Q: The target is a putative pre-16S rRNA nuclease from Verrucomicrobiae.

Target sequence: MNALGIDHGDKRMGIAGGDALGMMAHPLEMILAKPFENFLKRLEEILAERQVEQIVVGMPRNMDGSFGPQAVKVQEFVALLEKSVTVPVRTWDERLTSVAAERALREAGINAKDAKAKVDASAAAVMLQGYLDSLSM

Starting minibinder: MSIKEEIKEFFKERAKNSKEMLEFFEEEDFPGEAFVPILVYYAEKGNKDAKKLLKKVLKELKSQ

A: All structures and binding changes discussed here are computed predictions, not measurements.

Q: Does E20L/M21S make this minibinder a weaker binder of the target?

A: No, predicted binding is about unchanged. Binder position 20 trades a salt bridge with target R50 for packing against H26, while the small serine loses methionine's contacts with target M24 and H26. The binder shifts, and new contacts from its F11, R14 and S18 may compensate. The starting design remains the running best.

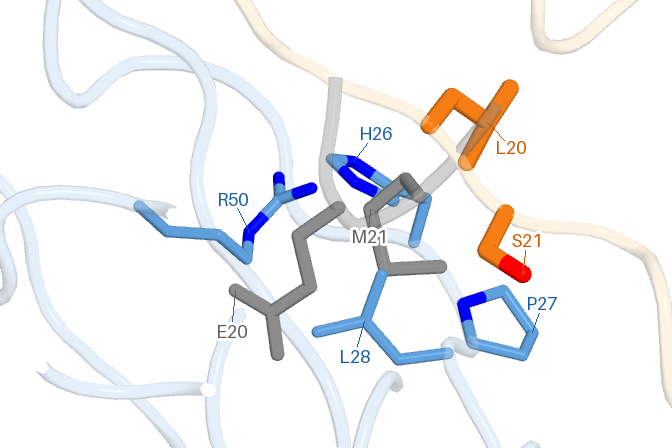
E20L/M21S near target H26, P27, L28 and R50, with the old binder laid onto the new pose, old side chains gray, new ones orange and target residues blue. Only one of the repeated predictions is pictured each time, with dashes for its possible hydrogen bonds; only those that persist from model to model count as bonds in the text.

Q: Is E33I/L58V likely to be harmful to binding?

A: No, likely neutral. Isoleucine reaches target I110 and K118, where glutamate had no steady contact, but the shorter valine leaves target A104 and only grazes E107. Gain and loss may cancel, and neither mutation is kept.

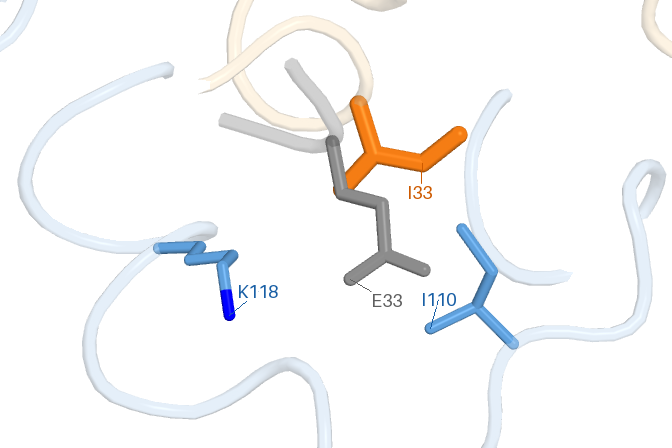
E33I beside target I110 and K118.

Q: What does S18H/L58W/L61W do to recognition of the target?

A: Recognition is predicted to suffer. The leucines rested on target A104 and A108, and the serine skimmed D19. The variant cannot be placed reliably, so its contacts are unknown. Tryptophans may be too bulky against those alanines, though the histidine could also contribute.

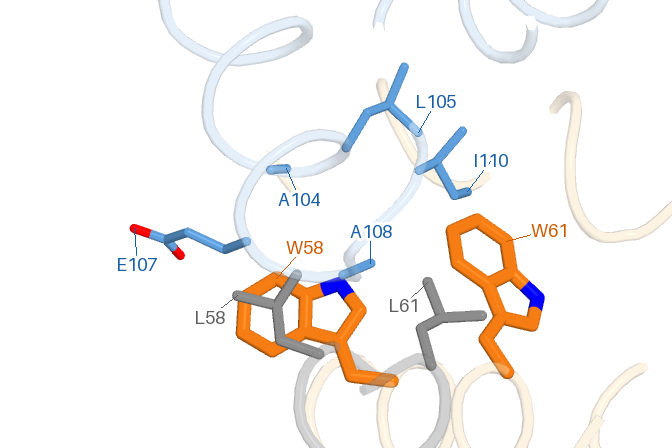
L58W/L61W with target A104, L105, E107, A108 and I110.

Q: How would you describe the impact of E20D/Y41Q on binding?

A: Negative, most likely, and the binding mode becomes uncertain. Binder Y41 lay against target V126, Q129 and G130 and hydrogen-bonded to D133. Since the first trial tolerates losing E20's salt bridge, removal of the broad aromatic ring is the likelier cause.

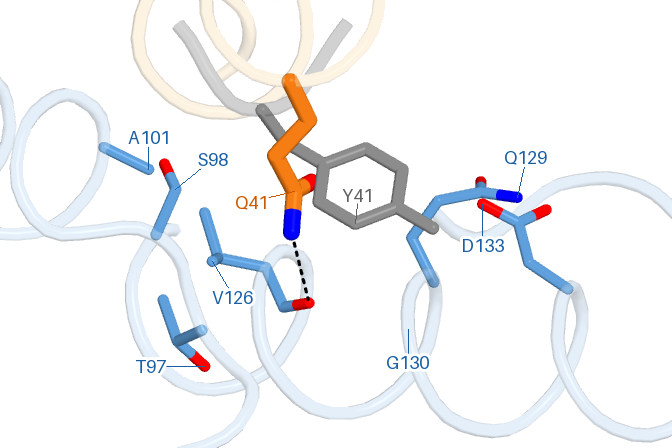
Y41Q among target T97, V126, Q129, G130 and D133.

Q: Rate P37S/K62M: helps, hurts, or neutral?

A: Hurts, by prediction, leaving no dependable pose. Binder P37 sat against target A101 and S122, and K62 against target A108. A small polar serine may fill proline's place poorly, but this trial cannot separate the two mutations.

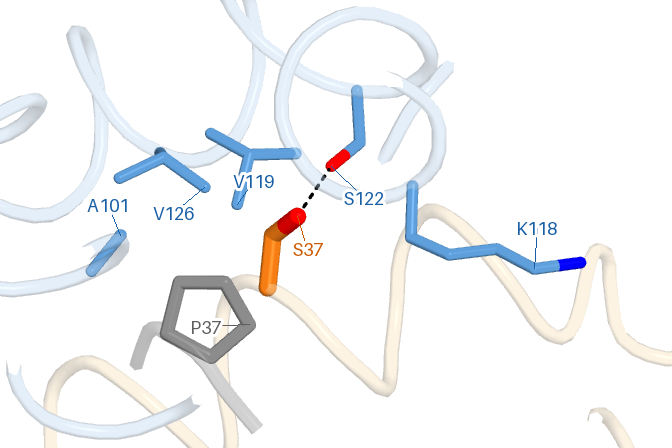
P37S with target A101, K118, V119, S122 and V126.

Q: Does V40D/E44D weaken binding?

A: No, modelled binding stays about the same. Binder V40 touched target A100 and A101, whereas D40 meets A104 and lies near the like charge of E107. Position 44 loses its faint touch on target A100. Elsewhere, binder R14, V36 and Y42 gain contacts while E20 and L61 lose theirs, perhaps evening things out. The pair is not kept.

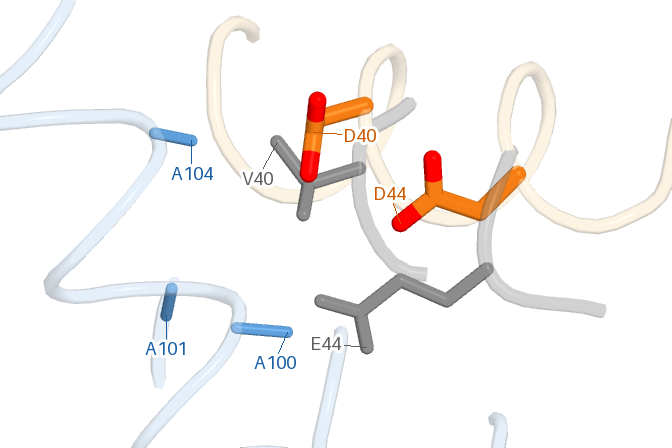
V40D/E44D beside target A100, A101 and A104.

Q: Is E33R/Y42L/L61F likely to harm binding?

A: Yes, likely harmful. Binder E33 had no lasting contact, Y42 brushed target Q129, and L61 leaned on target A108. Without a trustworthy structure for the variant, these contacts do not explain the decline.

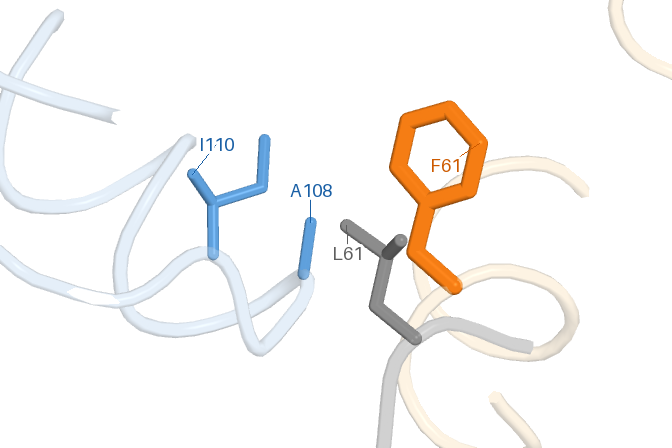
L61F next to target A108 and I110.

Q: I wonder how L22Q/F35Y affects recognition of the target.

A: Predicted recognition looks essentially the same. Binder position 22 has no steady contact either way. At 35, tyrosine keeps phenylalanine's packing against target P27 but loses H26, suggesting that either ring can serve. The starting design is still the running best.

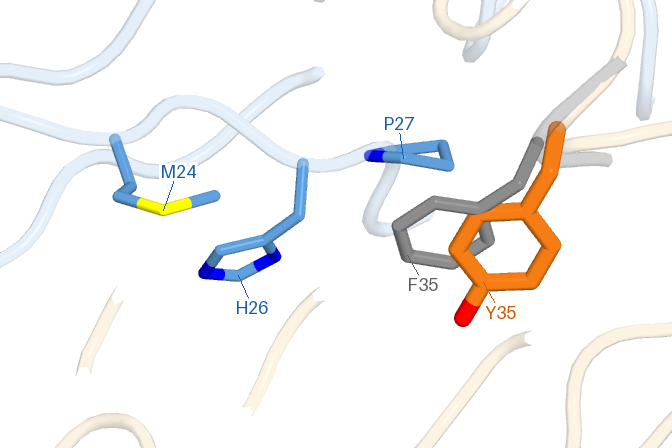
F35Y with target M24, H26 and P27.

Q: How would you describe the impact of P37L/L58Y/K62Y?

A: Negative, most likely. The original residues all met target alanines: P37 at A101, L58 at A104 and K62 at A108. Alanines let helices approach closely, so bulkier replacements might hold the proteins apart, although there is no reliable pose to confirm it.

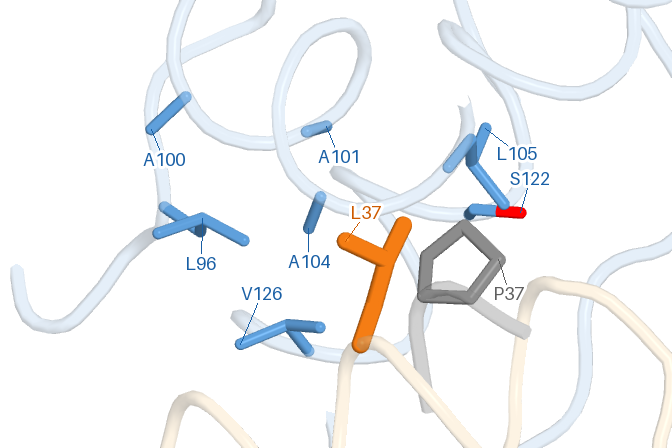
P37L among target A101, A104, L105, S122 and V126.

Q: Rate E20P/I38V: helps, hurts, or neutral?

A: It is expected to hurt, and the binder's placement becomes unclear. Proline removes the charge that paired with target R50 and may distort the binder's second helix. Valine shortens a side chain that reached target A125 and V126. Either could be responsible.

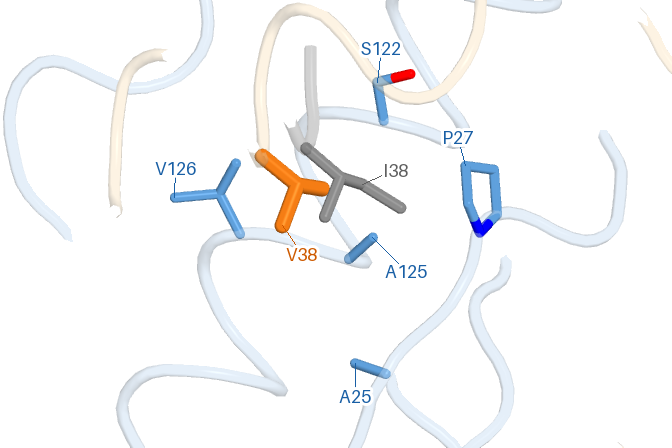
I38V with target A25, P27, S122, A125 and V126.

Q: Does E20K/E44R make this a weaker binder?

A: No, a stronger one in the prediction, and it becomes the running best. The contacts do not readily explain why. Binder K20 puts a like charge near target R50 in place of a salt bridge, and L61 loses target A108. R44 lightly touches target L96, T97 and A100, where glutamate only grazed A100. Its reach may help, as might the more positive overall charge.

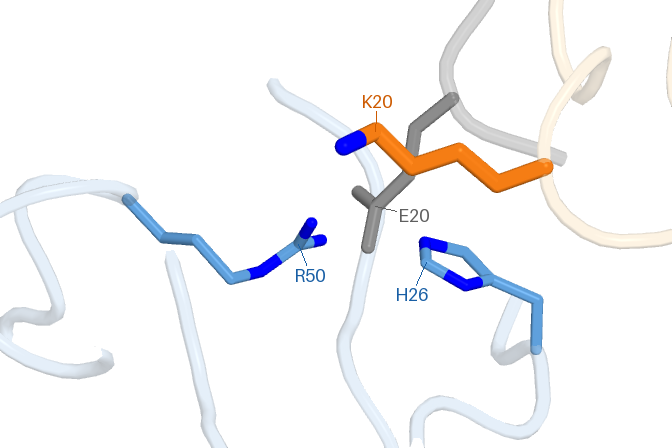
E20K near target H26 and R50, with the old binder laid onto the new pose.

Q: On that background, is F30Y/P37V likely to be harmful?

A: Yes, likely very harmful, so it is not kept. Binder F30, in a loop, had no steady target contact, while P37 rested on target A101. The variant has no convincing placement, leaving it unclear which mutation is responsible or why.

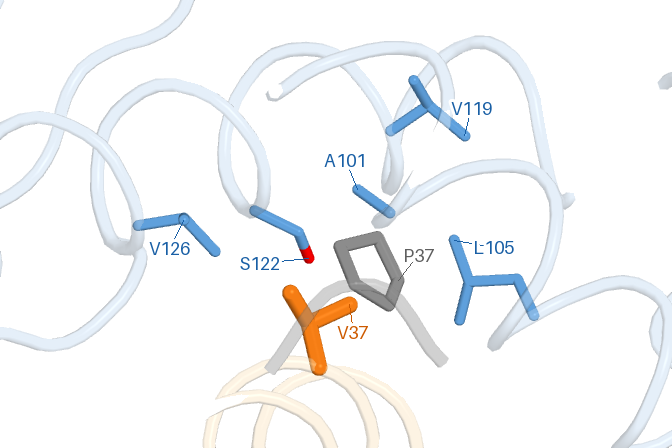
P37V with target A101, L105, V119, S122 and V126.

Q: What is the effect of S18V/F25M/F30Y on recognition?

A: Predicted recognition improves greatly, and all three join E20K/E44R in the running best. None of these positions had a steady contact before. Now binder M25 and Y30 both press on target P27, Y30 also meets K118, and V18 brushes Q129. Proline's ring and lysine's hydrocarbon stem are good partners for nonpolar and aromatic groups.

Binder N17 also gains a hydrogen bond to the backbone of target M23, and M21 moves from target H26 to A25 and A125, though binder I38 and Y41 lose some packing. Better coverage around target P27 plausibly drives the gain, but no mutation earns sole credit.

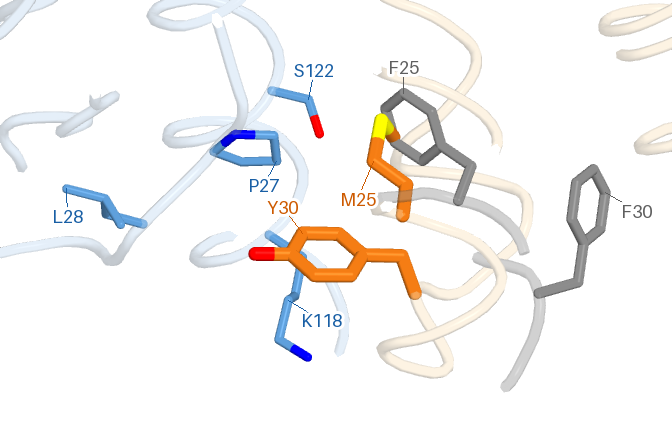
F25M/F30Y near target P27, L28, K118 and S122, with the old binder laid onto the new pose.

Q: How would you describe the impact of P37V/N47L?

A: Positive, most likely, and both enter the running best. Valine touches the same target residues as proline did: A101, V119, S122 and A123. Binder loop position 47 makes no steady contact before or after. Binder I38, Y41 and Y42 gain packing on target S122, T97 and V126 respectively, while P31 and V36 lose some and A34 loses its backbone hydrogen bond to target S122.

Replacing proline may let the binder's third helix settle differently. Yet V37 and Y30 together fared much worse earlier, so their value appears to depend on one or more of S18V, F25M and N47L.

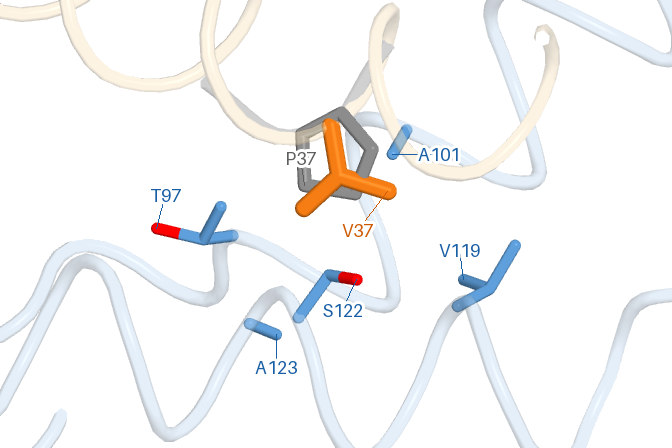
P37V among target T97, A101, V119, S122 and A123.

Q: Rate F24H/Y30R/L61M: helps, hurts, or neutral?

A: Hurts badly, by prediction, with no credible pose. Binder F24 covered target H26 and P27, Y30 met P27 and K118, and L61 touched I110. Histidine is more polar than phenylalanine, and arginine would bring positive charge toward target K118. Disrupted aromatic packing is a reasonable guess, though L61M may contribute.

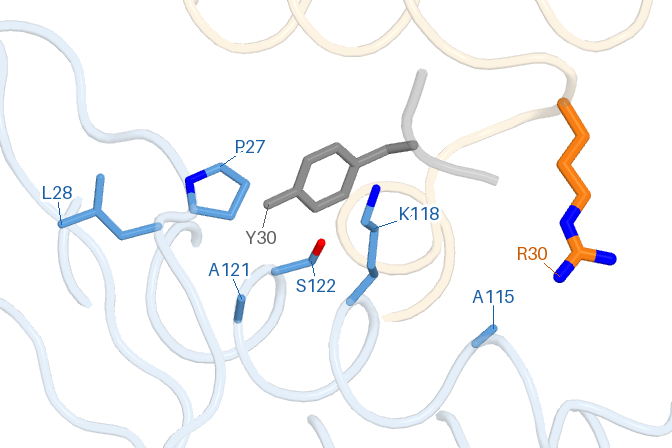
Y30R near target P27, A115, K118 and S122, with the variant laid onto the earlier design's pose.

Q: Does Y30T/Y41F weaken binding?

A: Yes, predicted binding is far weaker, and the new contacts cannot be assigned. Threonine is probably too short to span target P27 and K118 as tyrosine did. At binder position 41, which lay against target T97 and V126, phenylalanine keeps the ring but drops the hydroxyl. Either loss could matter.

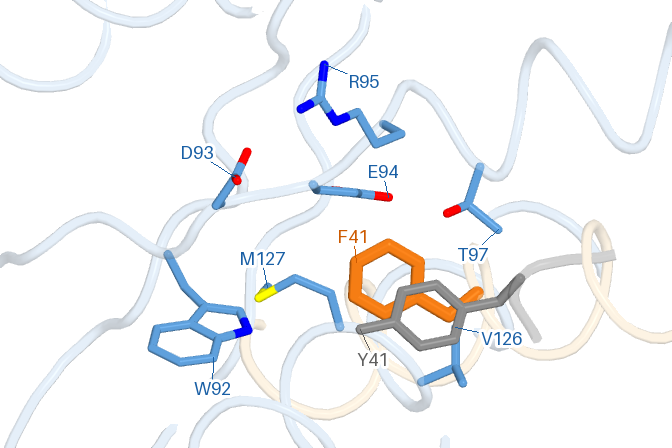
Y41F near target D93, R95, T97 and V126, with the variant laid onto the earlier design's pose.

Q: Which design comes out best overall?

A: The one carrying S18V/E20K/F25M/F30Y/P37V/E44R/N47L. It is predicted to bind far better than the start, with a confidently modelled interface.

Final sequence: MSIKEEIKEFFKERAKNVKKMLEFMEEEDYPGEAFVVILVYYARKGLKDAKKLLKKVLKELKSQ

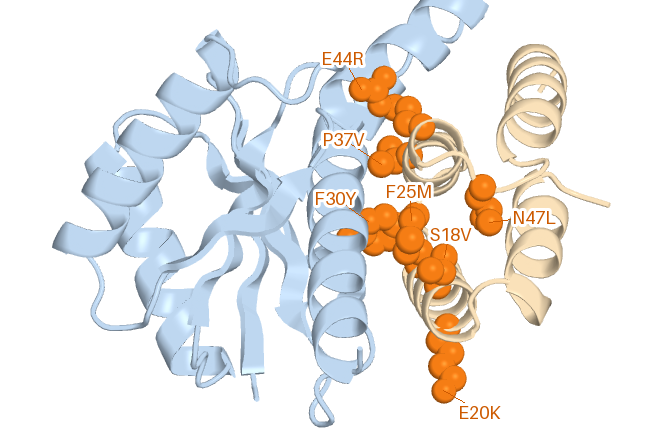
The whole final complex, with the target pale blue, the binder pale orange and side chains that differ from the start as orange spheres.

Q: What does this target want from a binder?

A: The predictions favor a close-fitting, largely nonpolar face on the binder's third helix. Compact V37 sits among target A101, V119, S122 and A123, flanked by aliphatic I38 and V40, while the ring of Y41 covers target T97 and V126. Around target P27, they favor binder F24, M25 and Y30, with the tyrosine also reaching target K118. Binder leucines 58 and 61 suit the target stretch from A104 to I110. Polar side chains add hydrogen bonds to the target's backbone: binder N17 to M23, R44 to R95 and K62 to G109. A salt bridge to target R50 appears dispensable.

The predictions disfavor variants with bulky aromatics at binder positions 58 or 61, serine or leucine at 37, proline at 20, or replacements for Y30 and Y41. Every trial combines mutations, so these preferences are inferences, and a mutation that fares poorly in one background can be worth retrying in another.